Substitutions in a minibinder against a DUF309 domain-containing protein

The target was a DUF309 domain-containing protein from Bacteriovoracales.

Target sequence: MEESGEPQTARLSSSEAFKDSEDYLYAIDLVNQGYFWEAHAYLESLWNEHNRTDDFAILFKAIIKIAAGLLKLEMKQESAFKTHFDRCLELLNELNYEVFCGIEIEDLKVLVSHMLGESFESTPEFFIKLRL

Starting binder sequence: SKKEEEKKARKALPKKLREARKEYQKELKEGAGGKSPREIELDYKKKVRQIFKDYREAEQKIKAQ

In silico complex, binder last:
């Protein structure tokens, strides 16, 4: 797939360096404010910078699944939403951290699991908290 | 043009968000006129929401031209 205007991002050097990654911080803000397609572009670029292979890549893919799932929910595609959130939870379960890149991993898992267990008339507010 | 105006408005988002985040981090470290850490956090979240609200309103205005 050829894409025009895709962001160019730099990989994160460590979990603690997340505060210095403007692209990561912006991507999280975009997800939290409902800009799912744009967030996906930034996160996919970060995912590629980590060669799709390390714990950073696992986290970025999990967040991509959140963005994709919430977009599907906005489109009233509940089955696709649940498929994406199921995959997100699988990915988050591979992360053995209390906090990683500013995210409290167990808290995020709880939020994702809660969303899987509910039915929604409209897209609920979903907020990924960063420990800035 | 409309497309150039939209691009300019969109490119301002990261800068505004960075400034809000820097202010938040500074206030947490140094204090902010008697505000609790929770009040500082809530003000930051409101600031981020307002930044995106202003962007959406600007985008709508450009599209209505």
């Amino acid at each position: 797939m050829e894409e025009s205007g895709e962001p160019q991002t730099a990989r994160l050097s460590s979990s603690e360096a997340f505060k210095d990654s403007e692209d990561y911080l912006y991507a999280i803000d975009l997800v939290n404010q409902g800009y799912f397609w744009e967030a996906h572009a930034y996160l996919e670029s970060l995912w590629n910078e980590h060669n799709r292979t390390d714990d950073f890549a696992i986290l970025f893919k999990a967040i991509i699944k959140i963005a994709a799932g919430l977009l599907k929910l906005e489109m009233k595609q509940e089955s696709a939403f649940k498929t994406h959130f199921d995959r997100c939870l699988e990915l988050l379960n591979e992360l053995n951290y209390e906090v990683f890149c500013g995210i409290e991993i167990e808290d995020l898992k709880v939020l994702v699991s809660h969303m899987l267990g509910e039915s929604f008339e409209s897209t609920p507010e979903f907020f990924i908290k960063l420990r800035l | 043009s409309k497309k150039e105006e939209e691009k300019k408005a969109r490119k301002a988002l990261p800068k505004k968000l960075r400034e809000a985040r820097k202010e938040y981090q500074k206030e947490l470290k140094e204090g902010a006129g008697g505000k609790s850490p929770r009040e500082i956090e809530l003000d930051y979240k409101k600031k981020v929401r307002q930044i995106f609200k202003d962007y959406r309103e600007a985008e709508q205005k450009i599209k209505a031209q």

All structures and outcomes here came from a structure prediction model, not from measurement, and may not reflect real binding.

Trial 1. Changing the binder's L to H at position 13, Q to R at position 25 and K to R at position 45 placed it above the starting design in predicted binding. On the binder's first helix, H13 kept leucine's packing against target Y26 and added a hydrogen bond to it, while R25 packed on target L132, which glutamine had only grazed. On the second helix, position 45 still lay against target F127. Some contacts went, including the salt bridge from binder R10 to target E38. No substitution could be credited alone, and all three were carried forward.

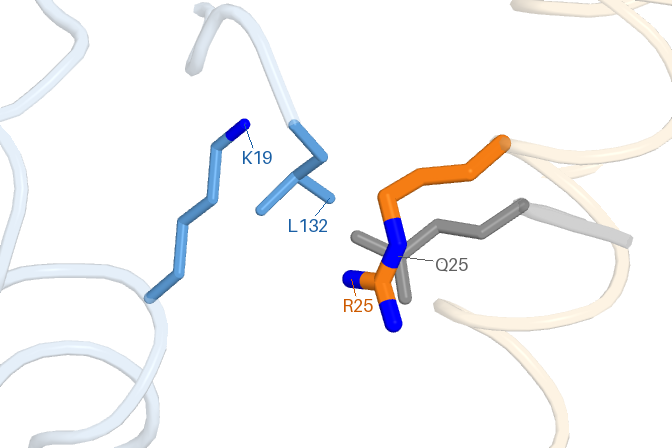
Q to R at binder position 25 near target K19 and L132, with the old side chain gray, the new one orange and target residues blue. The close-ups each come from a single predicted structure, whose polar contacts are dashed; the text follows the consensus of the predictions, so the two can differ.

Trial 2. Of the best design so far and a variant with R to W at position 45, the better predicted binder was the former, by a wide margin. Arginine had packed on target F127, whereas tryptophan only brushed target D29 and N32. The binder shifted, and its E41 lost a salt bridge to target K129. The bulky, rigid ring probably could not fit where the flexible chain had lain.

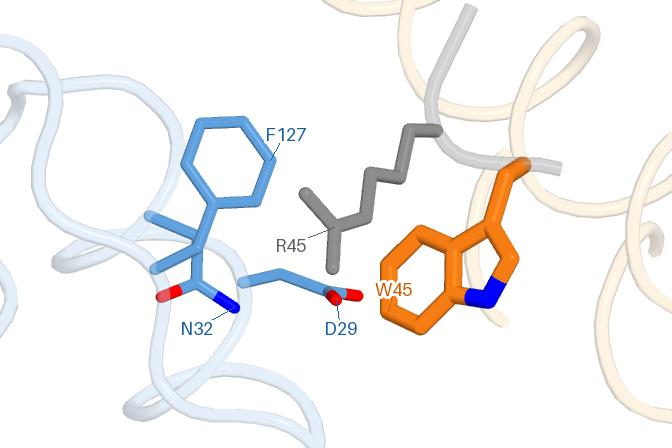
R to W at binder position 45, with target D29, N32 and F127.

Trial 3. Together, L to R at position 28, R to F at position 45 and R to K at position 56 were predicted to make binding much weaker. Position 28 had no steady contact before or after, and F45 still packed on target F127. On the second helix, K56 kept arginine's packing on target Y35 and added a salt bridge to target E38. These contacts did not explain the drop.

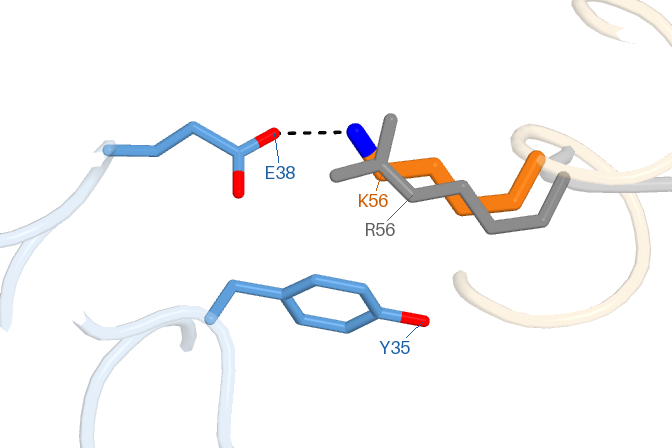
R to K at binder position 56, with target Y35 and E38.

Trial 4. The model placed K to E at position 47 about level with the best design so far. Neither residue made steady contact with the target, which probably explained why this second-helix position tolerated a charge reversal. Binder R25 gained a hydrogen bond to the backbone of target L132 without evident benefit, and the substitution was not kept.

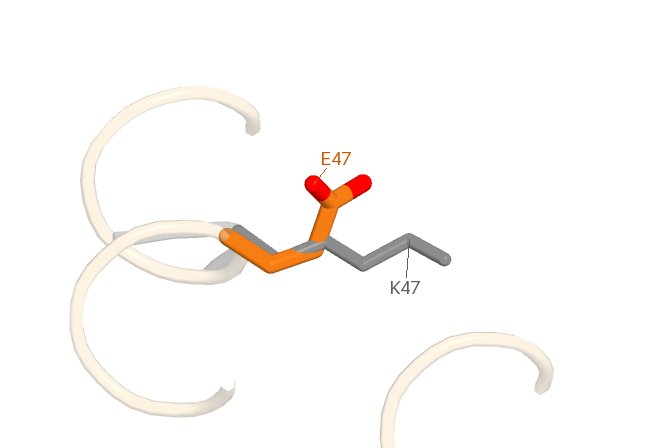
K to E at binder position 47, with no target residue close enough to be drawn.

Trial 5. Between the best design so far and a variant with E to D at position 41, R to I at position 49 and R to L at position 56, the prediction strongly favored the former. Binder E41 had formed a salt bridge with target K129, binder R49 had formed one with target E125, and binder R56 had packed on target Y35. The variant could not be placed reliably, so its contacts were unknown. The shorter aspartate may have fallen short of the lysine, but its effect could not be separated from the removal of two arginines.

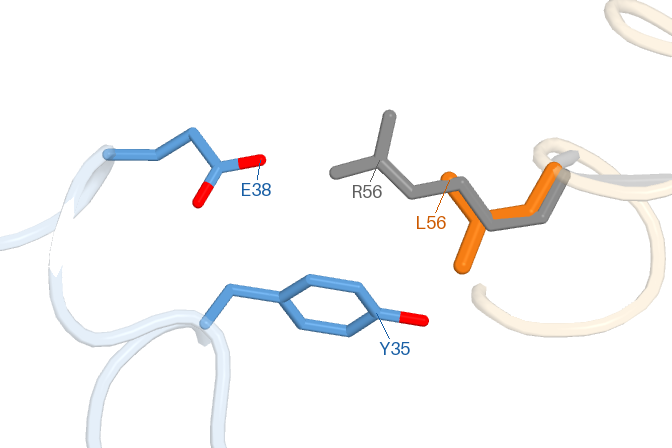
R to L at binder position 56, with the variant laid onto the earlier design's pose beside target Y35 and E38.

Trial 6. On this prediction, L to M at position 17 would make binding much weaker. Leucine had packed against target Y26 from the first helix, and with methionine the model found no dependable binding arrangement. Both residues are hydrophobic, so the compact, branched shape of leucine may have mattered, though there were no new contacts to check this against.

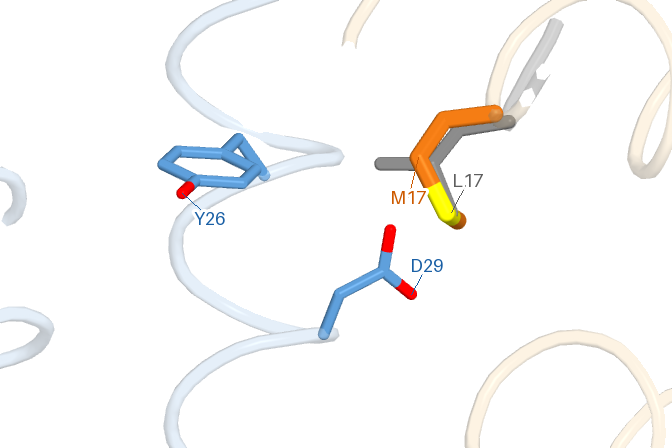
L to M at binder position 17, with target Y26 and D29.

Trial 7. Changing V to K at position 48, R to I at position 49 and R to G at position 56 put the variant far below the best design so far in predicted binding. Position 48 traded packing on target Q33 for a salt bridge to target D29, I49 lost the bridge to target E125, and G56 scarcely reached target Y35. The binder moved, its R21 lost its own bridge to target D29, and its R25 stopped packing on target L132. The new lysine may have displaced an existing charge pair, and glycine may have loosened the helix.

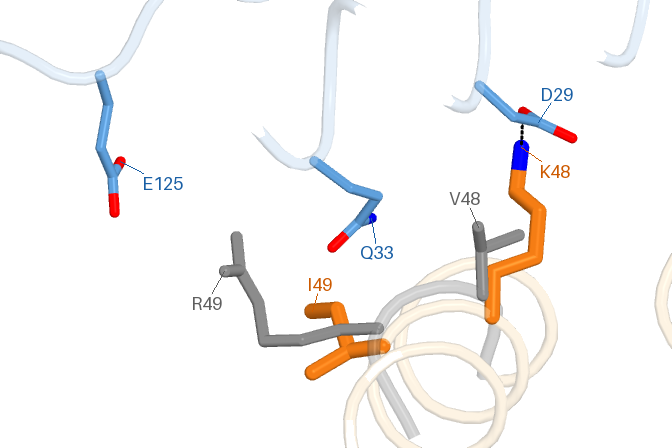
V to K at binder position 48 and R to I at position 49, with target D29, Q33 and E125.

Trial 8. Of the best design so far and a variant with P to K at position 14, the better predicted binder was the variant. Proline had only just touched target E22, whereas lysine packed on target Y26 and formed a hydrogen bond with target Y42. Its long carbon chain and terminal amine seemed well suited to this pair of tyrosines, and removing proline may also have steadied the first helix. K14 was carried forward.

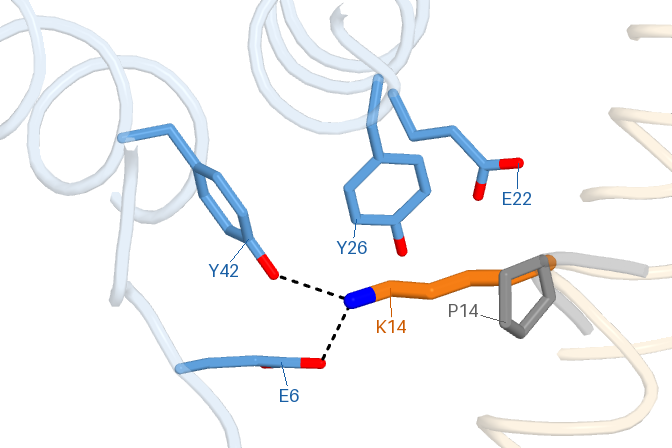
P to K at binder position 14, with target E6, E22, Y26 and Y42.

Trial 9. Y to M at position 24 was expected to make binding much weaker. Methionine packed on target L132 from the first helix, as tyrosine had, and the salt bridge to target E22 passed from binder R18 to binder R21. These changes did little to explain so large a loss. The broad ring may have covered the leucine better, or helped hold the binder's helices together.

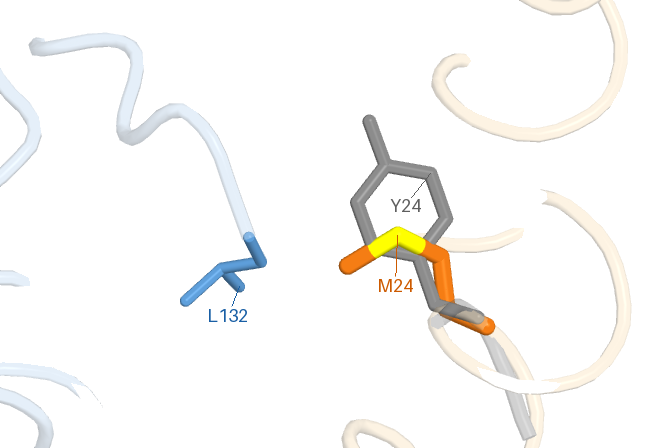
Y to M at binder position 24, with target L132.

Trial 10. The prediction ranked L to M at position 17, R to N at position 18 and R to L at position 21, made together, below the best design so far. M17 packed on target Y26 and D29, and N18 replaced a salt bridge to target E22 with a hydrogen bond. L21 packed on target E22 and L25 but lacked arginine's bridge to target D29. The binder shifted, and its positions 21, 24 and 25 all stopped packing on target L132, a plausible cause of the decline. Unlike in trial 6, a binder with M17 did find a pose, so the effect of methionine appeared to depend on its neighbors.

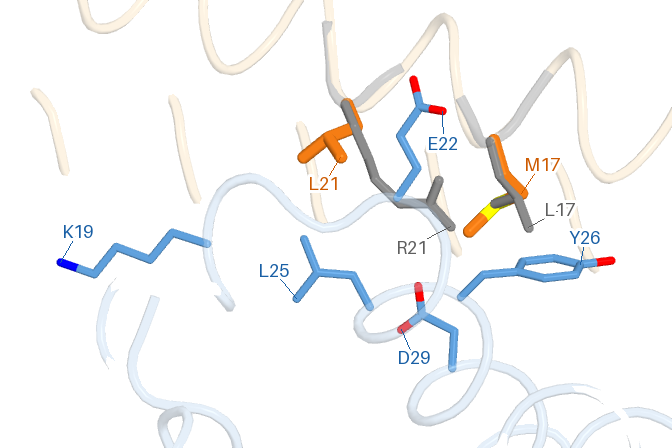
R to L at binder position 21 and L to M at position 17, with the old binder laid onto the new pose near target E22, L25, Y26 and D29.

Trial 11. Comparing the best design so far with a variant carrying R to Y at position 18, the model clearly preferred neither. Arginine had packed on target E22 and formed a salt bridge with it, while tyrosine hardly touched it. Binder R21 picked up a bridge to that glutamate and may have compensated. The substitution was not kept.

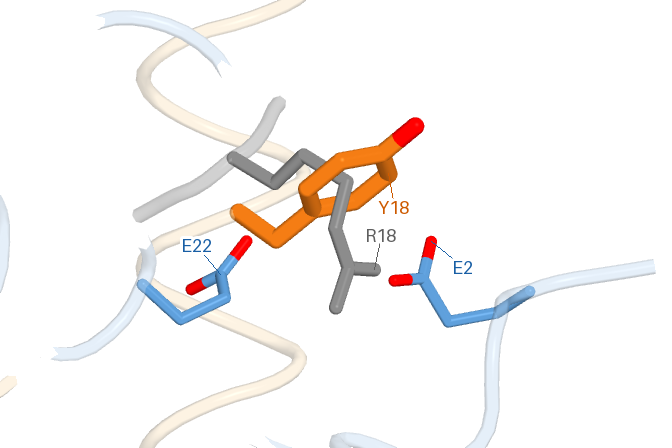
R to Y at binder position 18, with target E2 and E22.

Trial 12. Changing E to Y at position 41, R to T at position 45 and R to S at position 49 was predicted to weaken binding. Y41 packed on target K129 but could not pair with its charge, T45 lost steady contact with target F127, and S49 gave up the bridge to target E125. The second helix's hold on this target loop was therefore reduced at three points, whose separate costs were unknown.

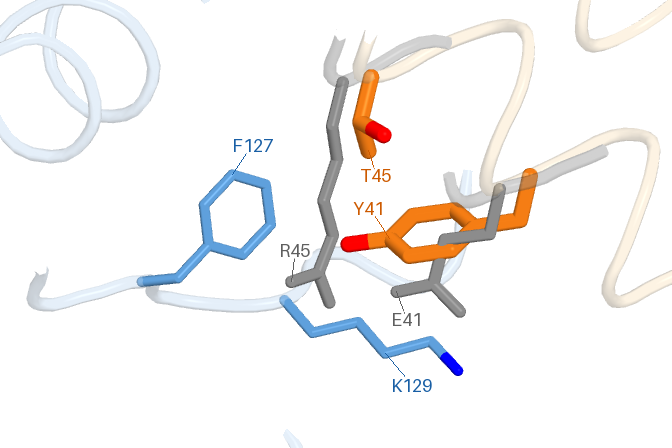
E to Y at binder position 41 and R to T at position 45, with target F127 and K129.

Trial 13. In predicted binding, R to E at position 18, F to I at position 52 and R to Y at position 56 left the variant far below the best design so far. E18 put a negative charge close to target E22, replacing attraction with likely repulsion. On the second helix, F52 had packed against target Y26, D29, L30, Q33 and Y35, and the smaller isoleucine no longer reached Y26. Binder Y56 gained a hydrogen bond to target Y26 and packing on target L30 and E38, but binder K14 lost its contacts with target Y26 and Y42. Any of these changes could have contributed.

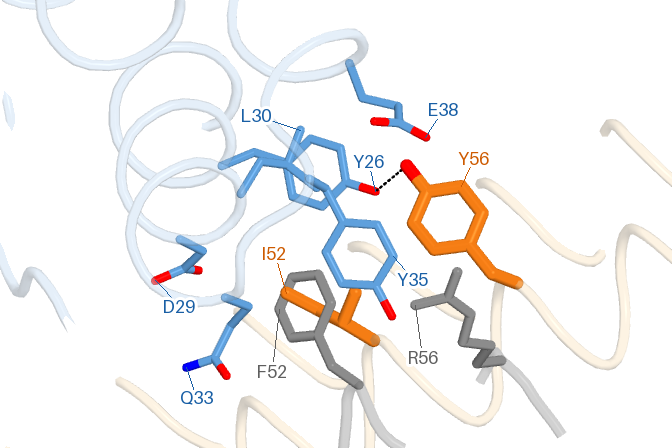
F to I at binder position 52 and R to Y at position 56, with target Y26, D29, L30, Q33, Y35 and E38.

Trial 14. Of the best design so far and a variant with K to N at position 7, Y to R at position 44 and F to Y at position 52, the former was by far the better predicted binder. N7 was barely in contact with the target, and Y52 kept the same neighbors as phenylalanine. Position 44 swapped packing on target L132 for a salt bridge to target D29, while binder E41 lost hold of target K129. These losses offered a likely explanation, although the added hydroxyl at position 52 may also have carried a cost.

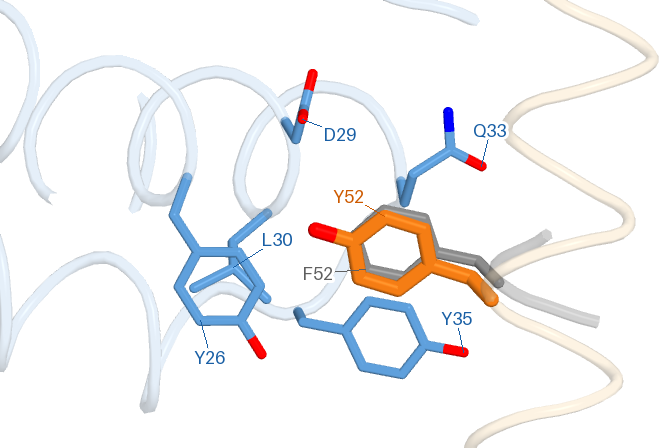
F to Y at binder position 52, with target Y26, D29, L30, Q33 and Y35.

Trial 15. On this prediction, R to K at position 21, R to V at position 25 and R to Y at position 49 would make binding weaker. K21 preserved arginine's packing and its bridge to target D29, and V25 still lay against target L132. Y49 lost the bridge to target E125, and binder Y44 stopped packing on target L132. Poorer coverage of that leucine may have contributed, but no substitution was isolated.

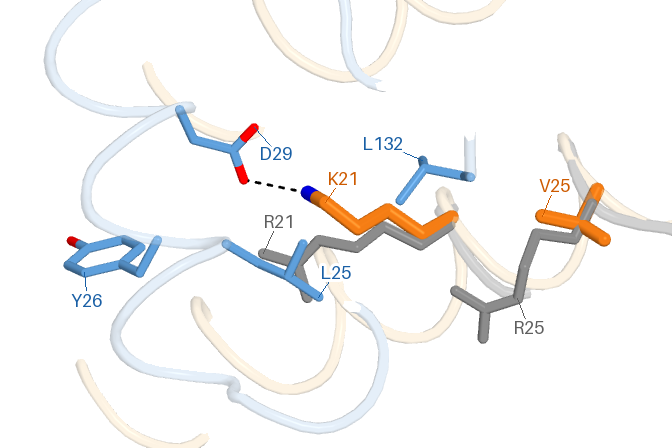
R to K at binder position 21 and R to V at position 25, with target L25, Y26, D29 and L132.

Trial 16. The model placed K to R at position 16, R to L at position 45 and R to H at position 56, as a group, below the best design so far. Position 16 made no steady contact either way, and L45 still packed on target F127. H56 made only slight contact with target Y35, and binder E41 stopped packing on target K129 while keeping its salt bridge. These modest changes only partly explained the result.

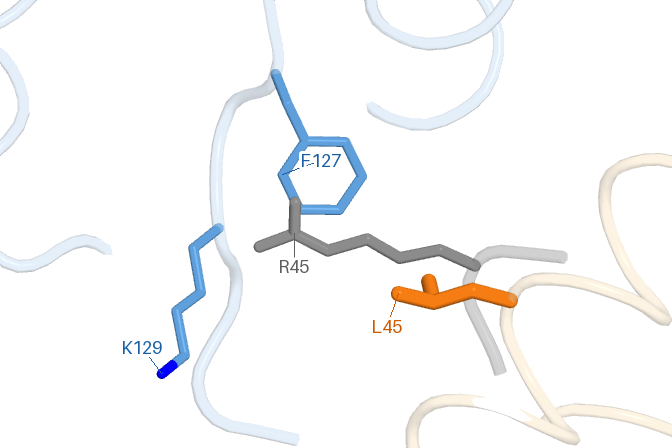
R to L at binder position 45, with target F127 and K129.

Trial 17. Between the best design so far and a variant with R to N at position 45, R to A at position 49 and R to E at position 56, neither was clearly the better predicted binder. N45 kept the packing on target F127, A49 lost the bridge to target E125, and E56 formed a hydrogen bond with target Y35. Binder R10 gained a salt bridge to target E2, and binder E41 stopped packing on target K129 but kept its bridge. None of the three arginines therefore seemed indispensable, although gains may have masked losses. The substitutions were not kept.

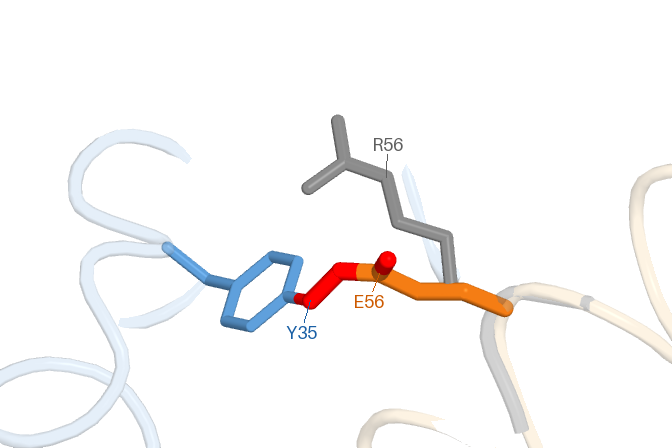
R to E at binder position 56, with target Y35.

The best design overall came from trial 8 and differed from the start by H13, K14, R25 and R45. It was predicted to bind far better than the starting design, with a confidently modelled interface.

Final binder sequence: SKKEEEKKARKAHKKKLREARKEYRKELKEGAGGKSPREIELDYRKKVRQIFKDYREAEQKIKAQ

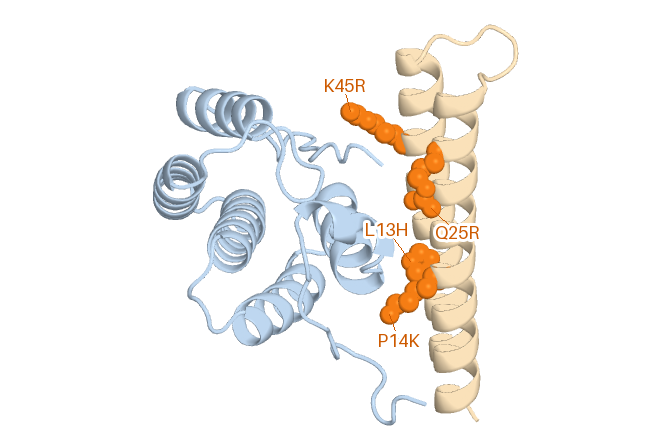
The whole final complex, with the target pale blue, the binder pale orange and the side chains that differ from the start as orange spheres.

Across these trials, the predictions favored a binder that covered target Y26 and L132. Around Y26, they favored leucine at binder position 17 and side chains able both to pack and to form hydrogen bonds at positions 13 and 14. K14 was the only substitution shown to help on its own. Binder F52 spanned the patch from target Y26 to Y35, beside V48 on target Q33, and neither was replaced successfully, though only in combined trials. Around target L132, the predictions favored tyrosines at binder positions 24 and 44, supported by the long chains of R21 and R25.

Among the charge pairs, the predictions favored glutamate at binder position 41 for target K129, a positive residue at position 21 for target D29, and an arginine within reach of target E22. Binder positions 18, 45, 49 and 56 allowed some alternatives, and position 47 accepted either charge. The clearest changes to avoid were tryptophan at position 45 and methionine at position 17 or 24, each predicted to be very costly alone. With less certainty, the predictions also disfavored an acid at position 18 and new positive residues at position 44 or 48, whose salt bridges to target D29 came with lost contacts elsewhere.